# An antibody against a staphylococcal pathogenicity island protein

Let us begin with the surface the antibody covered: a loop on a Staphylococcus pathogenicity island protein, together with the neighboring helices. Every structure and binding effect described here was predicted by computer, and none was measured in a laboratory.

The target sequence: MKQQNKKEVQELPEEHRHVLNEIINAPNKHITRDKLVMKLGKPQSYTRTINAIISELILKYGYIIGSTRRNGYYLCESNEDIDKAIYTLQSLNGGIFRRIEVLKKAKQNK

The starting antibody Fv: VH: QVQLVQSGAEVKKPGSSVKVSCKASGYTFTSYQMHWVRQAPGQGLEWMGWIRPASGNTQYNEKFKGRVTITADKSTSTAYMELSSLRSEDTAVYYCARLEDDDKYWGQGTTVTVSS VL: DIQMTQSPSSLSASVGDRVTITCKASQNIYDDLAWYQQKPGKAPKSLISSASTLQSGVPSRFSGSGSGTDFTLTISSLQPEDFATYFCQQSFSNTLTFGQGTKVEIK

Folding the sequences together gives this model.
């Protein structure tokens, strides 16, 4: 399950390629969104664009990118990496589910 | 527990090559870069490069470009560093290391001595 | 490359002294700084990550502070086992660099 291929990188829009390369070349496995913005030479407002680019890298272009709240984005290169990324997303969904249940209960009380 | 176990000391002649191995255990080898760092006698630490074992992608310190090759064998969870065209100033202890932000692990070091 | 400059290069101190070692980066590295301890003939041992996070098993007399370009390692009360060489290391860039080291010697 390899995401790195010189030919595949050349098919990406330029901005997507730059973001992907910073994730791949990060020496400590992870790169935070703030570091991405800094290393790309972009203003702080680029944060929303980074989120969109990461989403497209995953959903449209098939790159398996995980995230953690503390350390940021990483390329998943093992089943363990993928499992950790799934766990993070499931934890976020659980929080959303609990919030929905509180709001539903409030509606019933009115 | 994470362990990085390196091959034994080597004595080499100038102009030859050395290949040091680093066997990893206690973690998923393909999830983390493996770094190589050296230390000449009485000197500081000098980063040589890293490899992503899953893809084989590498990054090298420009100082060593052309002389250093870092490889990995996923089936044995072993990383290798080969330094060619050896000189006396390459006499050093060579370390492999896993250096992510929260956890850092070092091999025991491999002494390479380059002398006539 | 990001240059890391440590001060002092060496120091002499007595058991119980407060020791301060500084590390200066040639550019902003945020908090991407680690501190290591190295004794003769041994691999480096990680003390501090992310500028201030104490590593597991490291005594609380060690602390790290700073961000951006200026960083400090402090040993609040020097012990006999703390005589060693200390290195800082940045990991903000794609290439890692180490400070030249600070040797802490018994007075």
């Amino acid at each position: 399950m390899k995401q790195q291929n010189k030919k595949e990188v050349q098919e990406l829009p330029e901005e997507h390629r730059h973001v992907l390369n910073e994730i791949i070349n990060a020496p400590n496995k992870h790169i935070t969104r703030d570091k991405l913005v800094m290393k790309l030479g972009k203003p702080q407002s680029y944060t929303r664009t980074i989120n969109a680019i990461i989403s497209e890298l995953i959903l449209k272009y098939g790159y398996i990118i995980g995230s953690t709240r503390r350390n940021g984005y990483y390329l998943c290169e093992s089943n363990e990496d993928i499992d950790k990324a799934i766990y993070t997303l499931q934890s976020l969904n659980g929080g959303i589910f609990r919030r929905i249940e509180v709001l539903k209960k409030a509606k019933q009380n009115k | 527990q994470v362990q990085l176990v390196q091959s034994g000391a080597e004595v080499k002649k100038p102009g030859s090559s050395v290949k040091v191995s680093c066997k990893a255990s206690g973690y998923t080898f393909t999830s983390y870069q493996m770094h190589w760092v050296r230390q000449a006698p009485g000197q500081g630490l000098e980063w040589m490069g890293w490899i992503r074992p899953a893809s084989g992608n590498t990054q090298y310190n420009e100082k060593f470009k052309g002389r250093v090759t870092i490889t990995a064998d996923k089936s044995t969870s072993t990383a290798y560093m080969e330094l060619s065209s050896l000189r006396s100033e390459d006499t050093a202890v060579y370390y492999c290391a896993r250096l992510e932000d929260d956890d850092k692990y070092w091999g025991q070091g491999t002494t390479v001595t380059v002398s006539s | 490359d990001i240059q890391m400059t440590q001060s002092p290069s060496s120091l002499s101190a007595s058991v119980g002294d407060r020791v301060t070692i500084t590390c200066k980066a040639s550019q902003n590295i945020y908090d991407d700084l680690a501190w290591y301890q190295q004794k003769p003939g041994k691999a480096p041992k990680s003390l501090i990550s992310s500028a201030s996070t104490l590593q597991s098993g490291v005594p609380s007399r060690f602390s790290g502070s700073g961000s951006g370009t200026d960083f400090t390692l402090t040993i609040s009360s020097l012990q006999p086992e703390d005589f060693a060489t200390y290195f800082c290391q940045q990991s903000f860039s794609n290439t890692l660099t180490f400070g030249q080291g600070t040797k802490v010697e018994i007075k």

Numbering is sequential along each chain. Antibody residues are marked heavy-chain or light-chain, and all others belong to the target, whose loop ran from Ala26 to His30.

## The loop and its flanks

We started with heavy-chain L99S, in CDR-H3, where leucine only grazed target Asn28. The mutation was predicted to be advantageous and became the running best. Serine hydrogen-bonded to Asn28, while heavy-chain Asp101 switched its hydrogen bond from Asn28 to His30. A small polar side chain probably suited this polar spot better than a hydrophobic one.

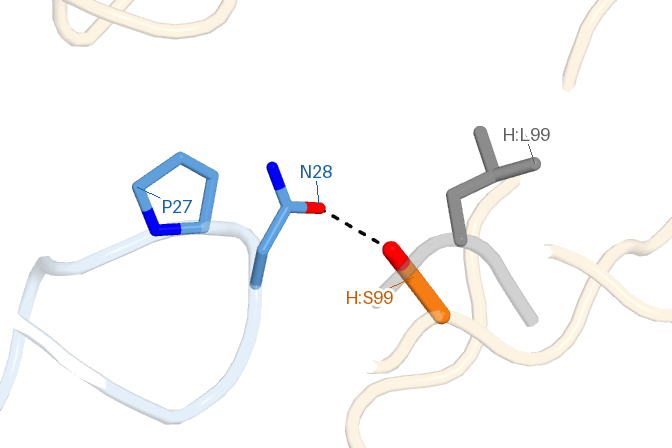
Heavy-chain L99S beside target Pro27 and Asn28, with the old side chain gray, the new one orange and target residues blue. Only one of the repeated predictions is pictured each time, with dashes for its possible hydrogen bonds; the discussion ignores those that don't recur across predictions.

Next came heavy-chain W50Y and A54N with light-chain F92D. The tryptophan had rested against Asn25 and Pro27, the alanine against Glu77, and the phenylalanine against Lys39. This combination was predicted to be severely damaging and was dropped. Tyrosine gained hydrogen bonds to the target backbone and asparagine still touched Glu77, but aspartate kept only the backbone hydrogen bond to Lys39. Losing aromatic cover over the lysine's hydrocarbon stem may have contributed.

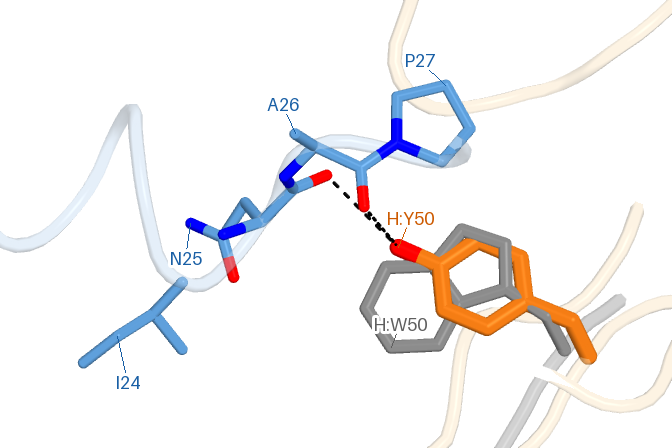
Heavy-chain W50Y with target Ile24, Asn25, Ala26 and Pro27.

Light-chain S93T altered a CDR-L3 serine that just brushed Lys39. It was predicted to be tolerated, leaving the running best unchanged. Threonine made only glancing contact with Pro27 and Lys39, so its extra methyl group apparently had little to do.

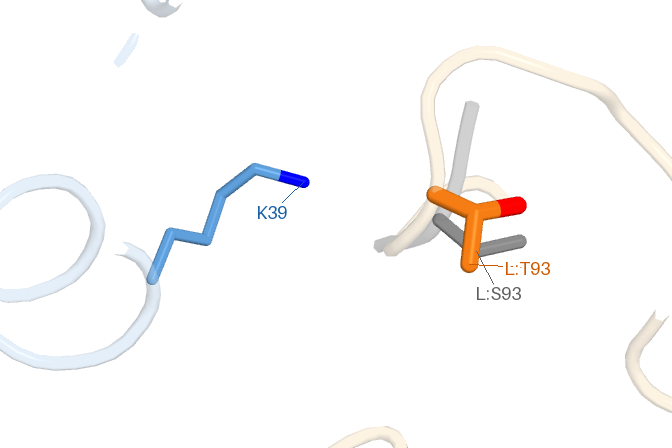
Light-chain S93T near target Lys39.

## Around target Lys29 and Lys39

Now consider heavy-chain S31P, in CDR-H1. The serine had hydrogen-bonded to Ser78 and Asp81 and, through its backbone, to Lys29. Proline was predicted to be highly damaging and was discarded. No reliable bound arrangement emerged, but proline lacks a hydroxyl and constrains the backbone, so it plausibly disrupted that network.

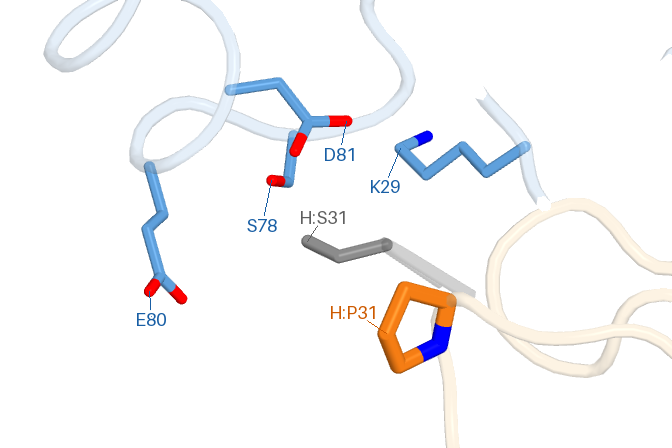
Heavy-chain S31P with target Lys29, Ser78, Glu80 and Asp81.

Heavy-chain Y32T and light-chain F92R replaced aromatic rings lying against Lys29 and Lys39, respectively. The pair, predicted to be very damaging, was not kept. The complex could not be modelled with confidence. Lost packing and an arginine among lysines were both reasonable suspects.

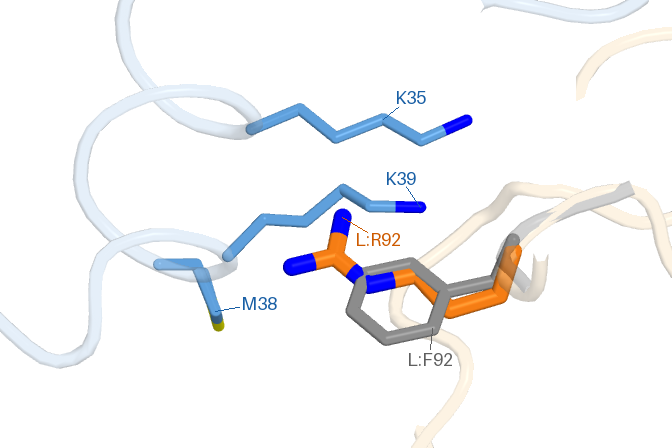
Light-chain F92R, laid onto the earlier design's pose, with target Lys35, Met38 and Lys39.

Another variant joined heavy-chain Q33Y and S55N to light-chain F92W. The glutamine had hydrogen-bonded to the backbone of Ala26 and Lys29, the serine had skimmed Glu77, and the phenylalanine had covered Lys39. Together they were predicted to be severely damaging, and the running best stood. With no trustworthy structure, we can only suspect that the larger rings crowded the interface.

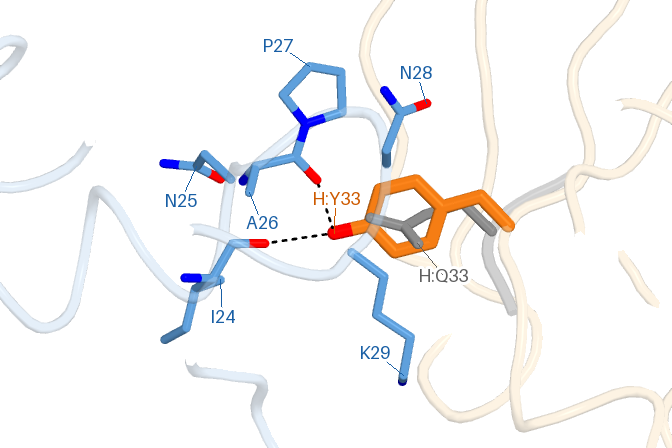
Heavy-chain Q33Y with target residues Ile24 through Lys29.

Heavy-chain Q33P and A54S changed that same loop-binding glutamine and the alanine against Glu77. These were predicted to be tolerated, and were not carried forward. Proline nestled against Pro27 and Asn28, serine hydrogen-bonded to Glu77, and heavy-chain Arg52 traded its bond to the Ile23 backbone for bonds to the loop backbone. Gains and losses may have cancelled.

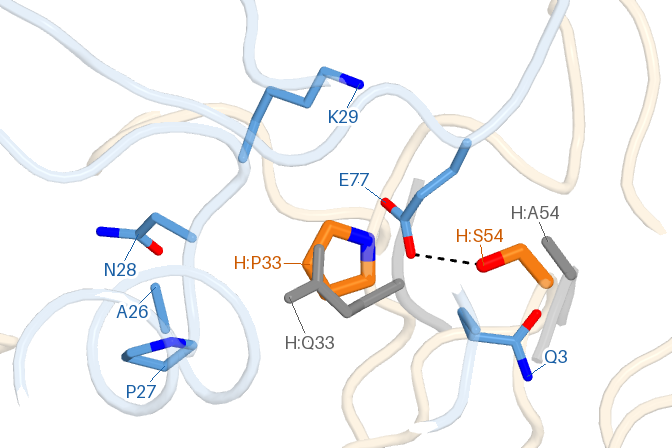
Heavy-chain Q33P and A54S with target Ala26 through Lys29, and Glu77.

## The helices and the region around Glu77

On the light chain, Y30W, F92Q and S93G arrived together. The tyrosine had leaned on Met38 and the phenylalanine on Lys39, which the serine scarcely reached. The variant was predicted to be highly damaging and was set aside. Its placement on the target was uncertain, leaving the cause open, although it shared the loss of this phenylalanine with earlier poor variants.

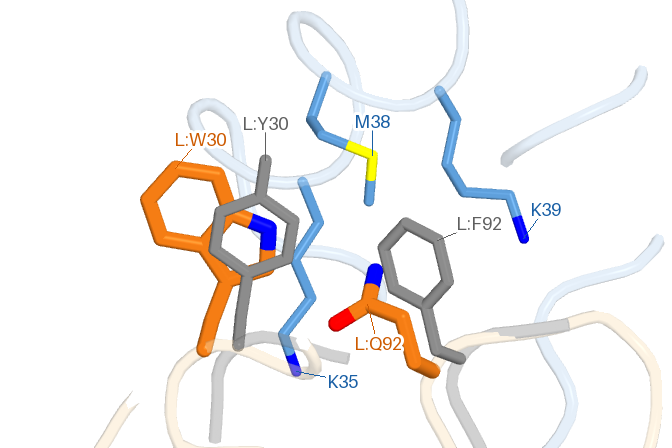
Light-chain F92Q and Y30W with target Lys35, Met38 and Lys39.

Heavy-chain R52S was then paired with light-chain S91N. The CDR-H2 arginine had formed a salt bridge with Glu77 and hydrogen bonds to the backbone of Ile23 and Ile24, while the light-chain serine had bonded to Asn28. The prediction was strongly damaging, and neither mutation was retained. No dependable complex appeared. Serine was probably too short to do the arginine's work, though the asparagine may also have fitted poorly.

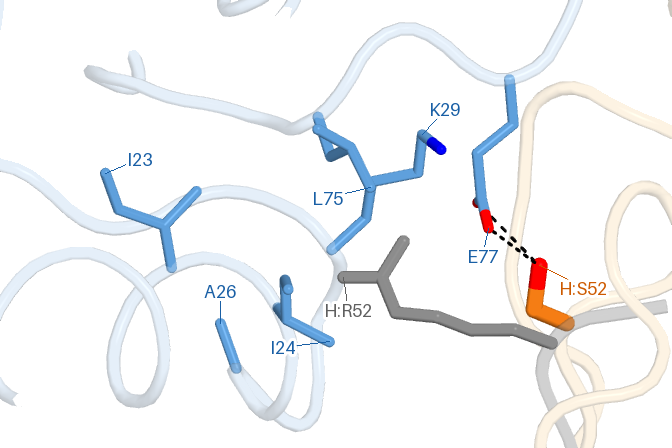
Heavy-chain R52S with target Ile23, Ile24 and Glu77.

What about heavy-chain R52K with S99F? These replaced the same bridging arginine and the serine bonded to Asn28. They were predicted to be severely damaging, so the running best stayed. Lysine preserved the salt bridge and the Ile24 contacts but lost the Ile23 bond, and phenylalanine merely brushed Pro27 and Asn28. Lysine's more limited hydrogen bonding, bulk beside the loop, or both could have been responsible.

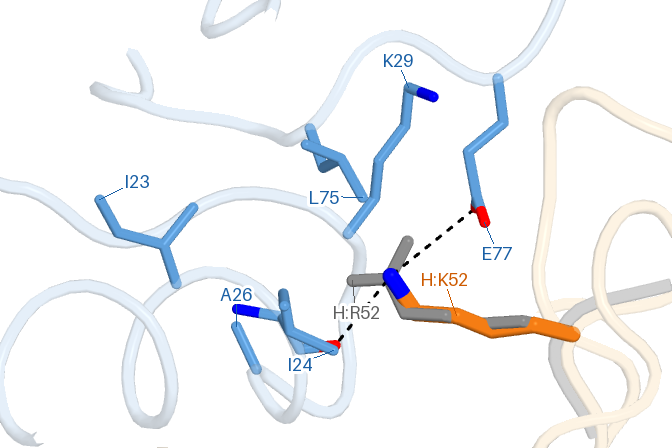
Heavy-chain R52K with target Ile23, Ile24 and Glu77.

## From Met38 back to the loop

Heavy-chain E100L and light-chain Y30V exchanged a glutamate at the fringe of Asn28 and His30 and the tyrosine against Met38. This pair was predicted to be advantageous, and both joined the running best. Valine maintained the Met38 contact, which light-chain Asn28 now shared, while leucine hardly touched the target. Perhaps the smaller valine let its loop settle closer, or removing a charge helped, but the contacts did not decide it.

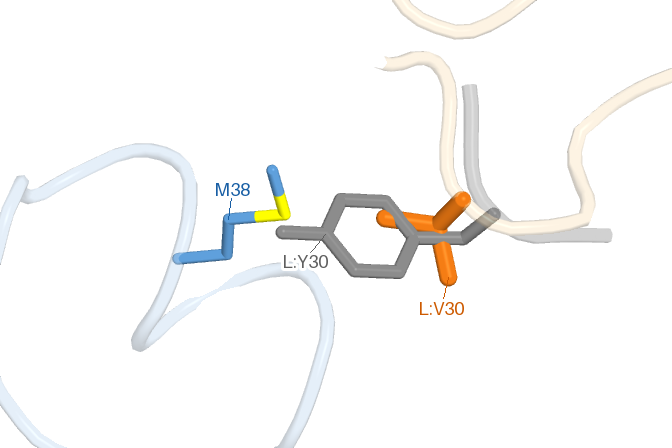
Light-chain Y30V beside target Met38.

Light-chain L96G removed a CDR-L3 side chain resting on Pro27. Predicted to be damaging, it was left behind. Glycine made no lasting target contact, and although light-chain Asn94 gained packing against Asn25, that seemingly could not replace hydrophobic contact with the proline ring.

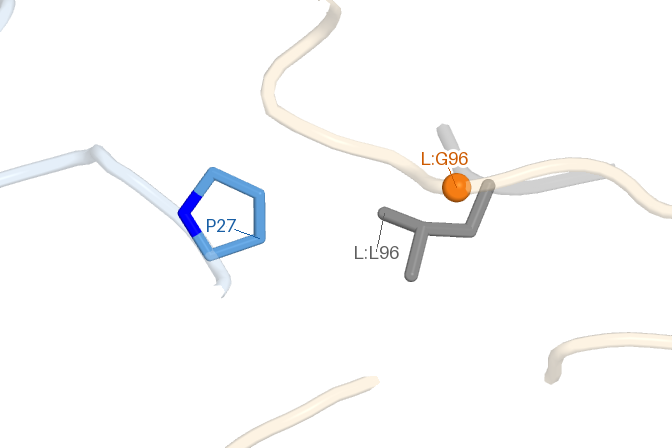
Light-chain L96G beside target Pro27.

Heavy-chain Q33P returned, now with heavy-chain S55K and light-chain D32A. The glutamine had bonded to the backbone of Ala26, Asn28 and Lys29, the serine had grazed Glu77, and the aspartate had formed a salt bridge with Lys35. The set was predicted to be advantageous and became the running best.

Proline lay against Pro27, Asn28 and Lys29, lysine lightly touched Ile24 and Leu75, and alanine stayed against Lys35 without the salt bridge. Heavy-chain Arg52 again gained bonds to the loop backbone. A closer fit to the loop may have helped, but remember that the earlier variant with this proline was only tolerated, so it cannot take the credit alone.

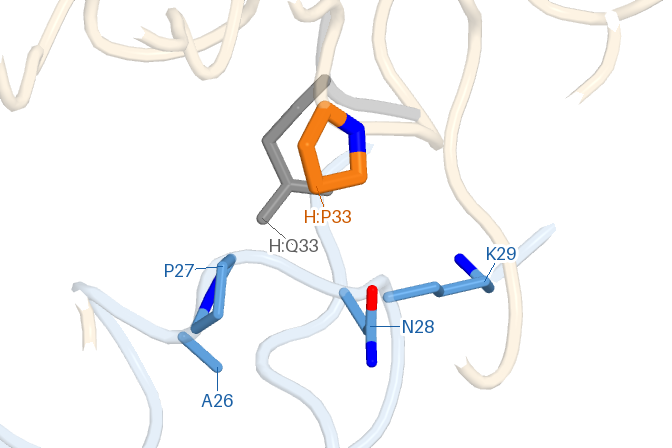
Heavy-chain Q33P with target Ala26, Pro27, Asn28 and Lys29.

Light-chain N94T changed an asparagine in faint contact with Glu22, Asn25, Pro27 and Lys39. The swap was predicted to be tolerated and was not adopted. Threonine remained similarly peripheral, which probably explained the indifference.

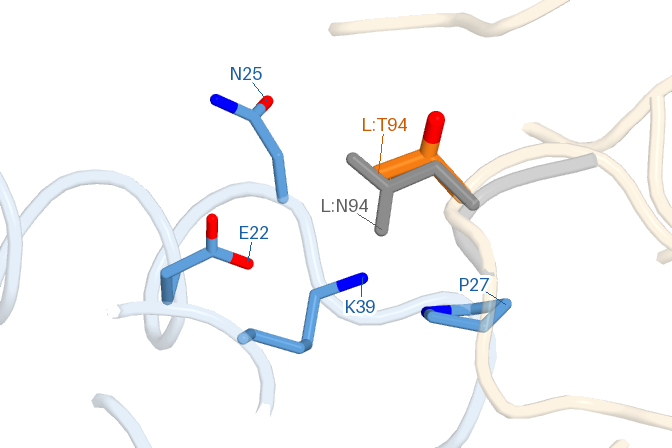
Light-chain N94T with target Glu22, Asn25, Pro27 and Lys39.

Heavy-chain S99M and L100F revisited CDR-H3. By now the serine only skimmed the loop, while the leucine lay against Lys29 and shared a backbone hydrogen bond with it. The pair was predicted to be damaging and was rejected. Methionine made little contact, and phenylalanine met Lys29 and His30 without that hydrogen bond. Heavy-chain Tyr32 and heavy-chain Pro33 also lost packing, suggesting that the added bulk unsettled the fit.

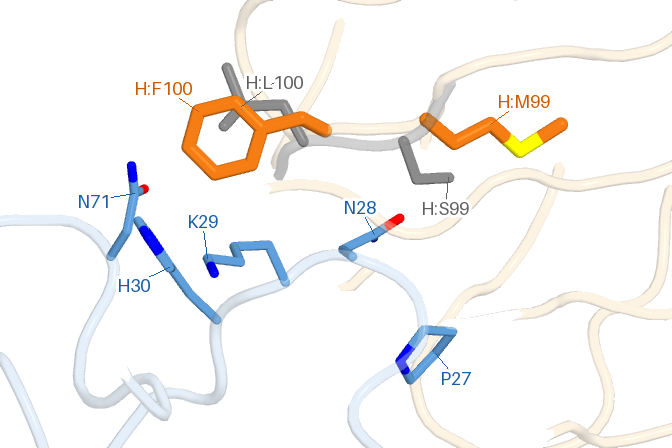
Heavy-chain L100F and S99M with target Pro27 through His30, and Asn71.

## The whole interface

The overall best design carried heavy-chain Q33P, S55K, L99S and E100L with light-chain Y30V and D32A. Together, these were predicted to be highly advantageous over the start, with a confidently modelled interface.

Its sequence: VH: QVQLVQSGAEVKKPGSSVKVSCKASGYTFTSYPMHWVRQAPGQGLEWMGWIRPAKGNTQYNEKFKGRVTITADKSTSTAYMELSSLRSEDTAVYYCARSLDDDKYWGQGTTVTVSS VL: DIQMTQSPSSLSASVGDRVTITCKASQNIVDALAWYQQKPGKAPKSLISSASTLQSGVPSRFSGSGSGTDFTLTISSLQPEDFATYFCQQSFSNTLTFGQGTKVEIK

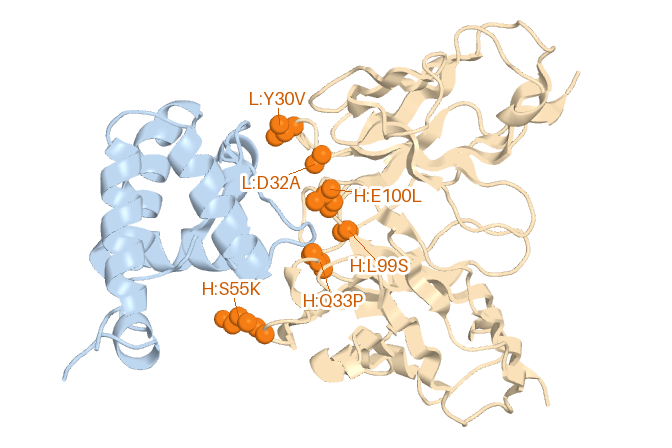
The final complex, with the target pale blue, the antibody pale orange and side chains that differ from the start as orange spheres.

So what did this target want? The predictions favored a snug enclosure for Pro27, built from heavy-chain Pro33, His35 and Trp50 and light-chain Leu96. Around it they favored polar partners: heavy-chain Ser31 for Ser78 and Asp81, light-chain Ser91 for Asn28, and heavy-chain Arg52 linking the loop backbone to Glu77. They also favored aromatic rings against lysines, with heavy-chain Tyr32 on Lys29 and light-chain Phe92 on Lys39, although these positions were only ever changed in combinations.

A small polar residue appeared to suit heavy-chain position 99, and modest nonpolar ones suited heavy-chain position 100 and light-chain positions 30 and 32. Light-chain positions 93 and 94 each accepted threonine. The predictions argued against proline at heavy-chain position 31 and glycine at light-chain position 96 and, less directly, against replacing the bridging arginine or crowding the target loop with bulkier side chains.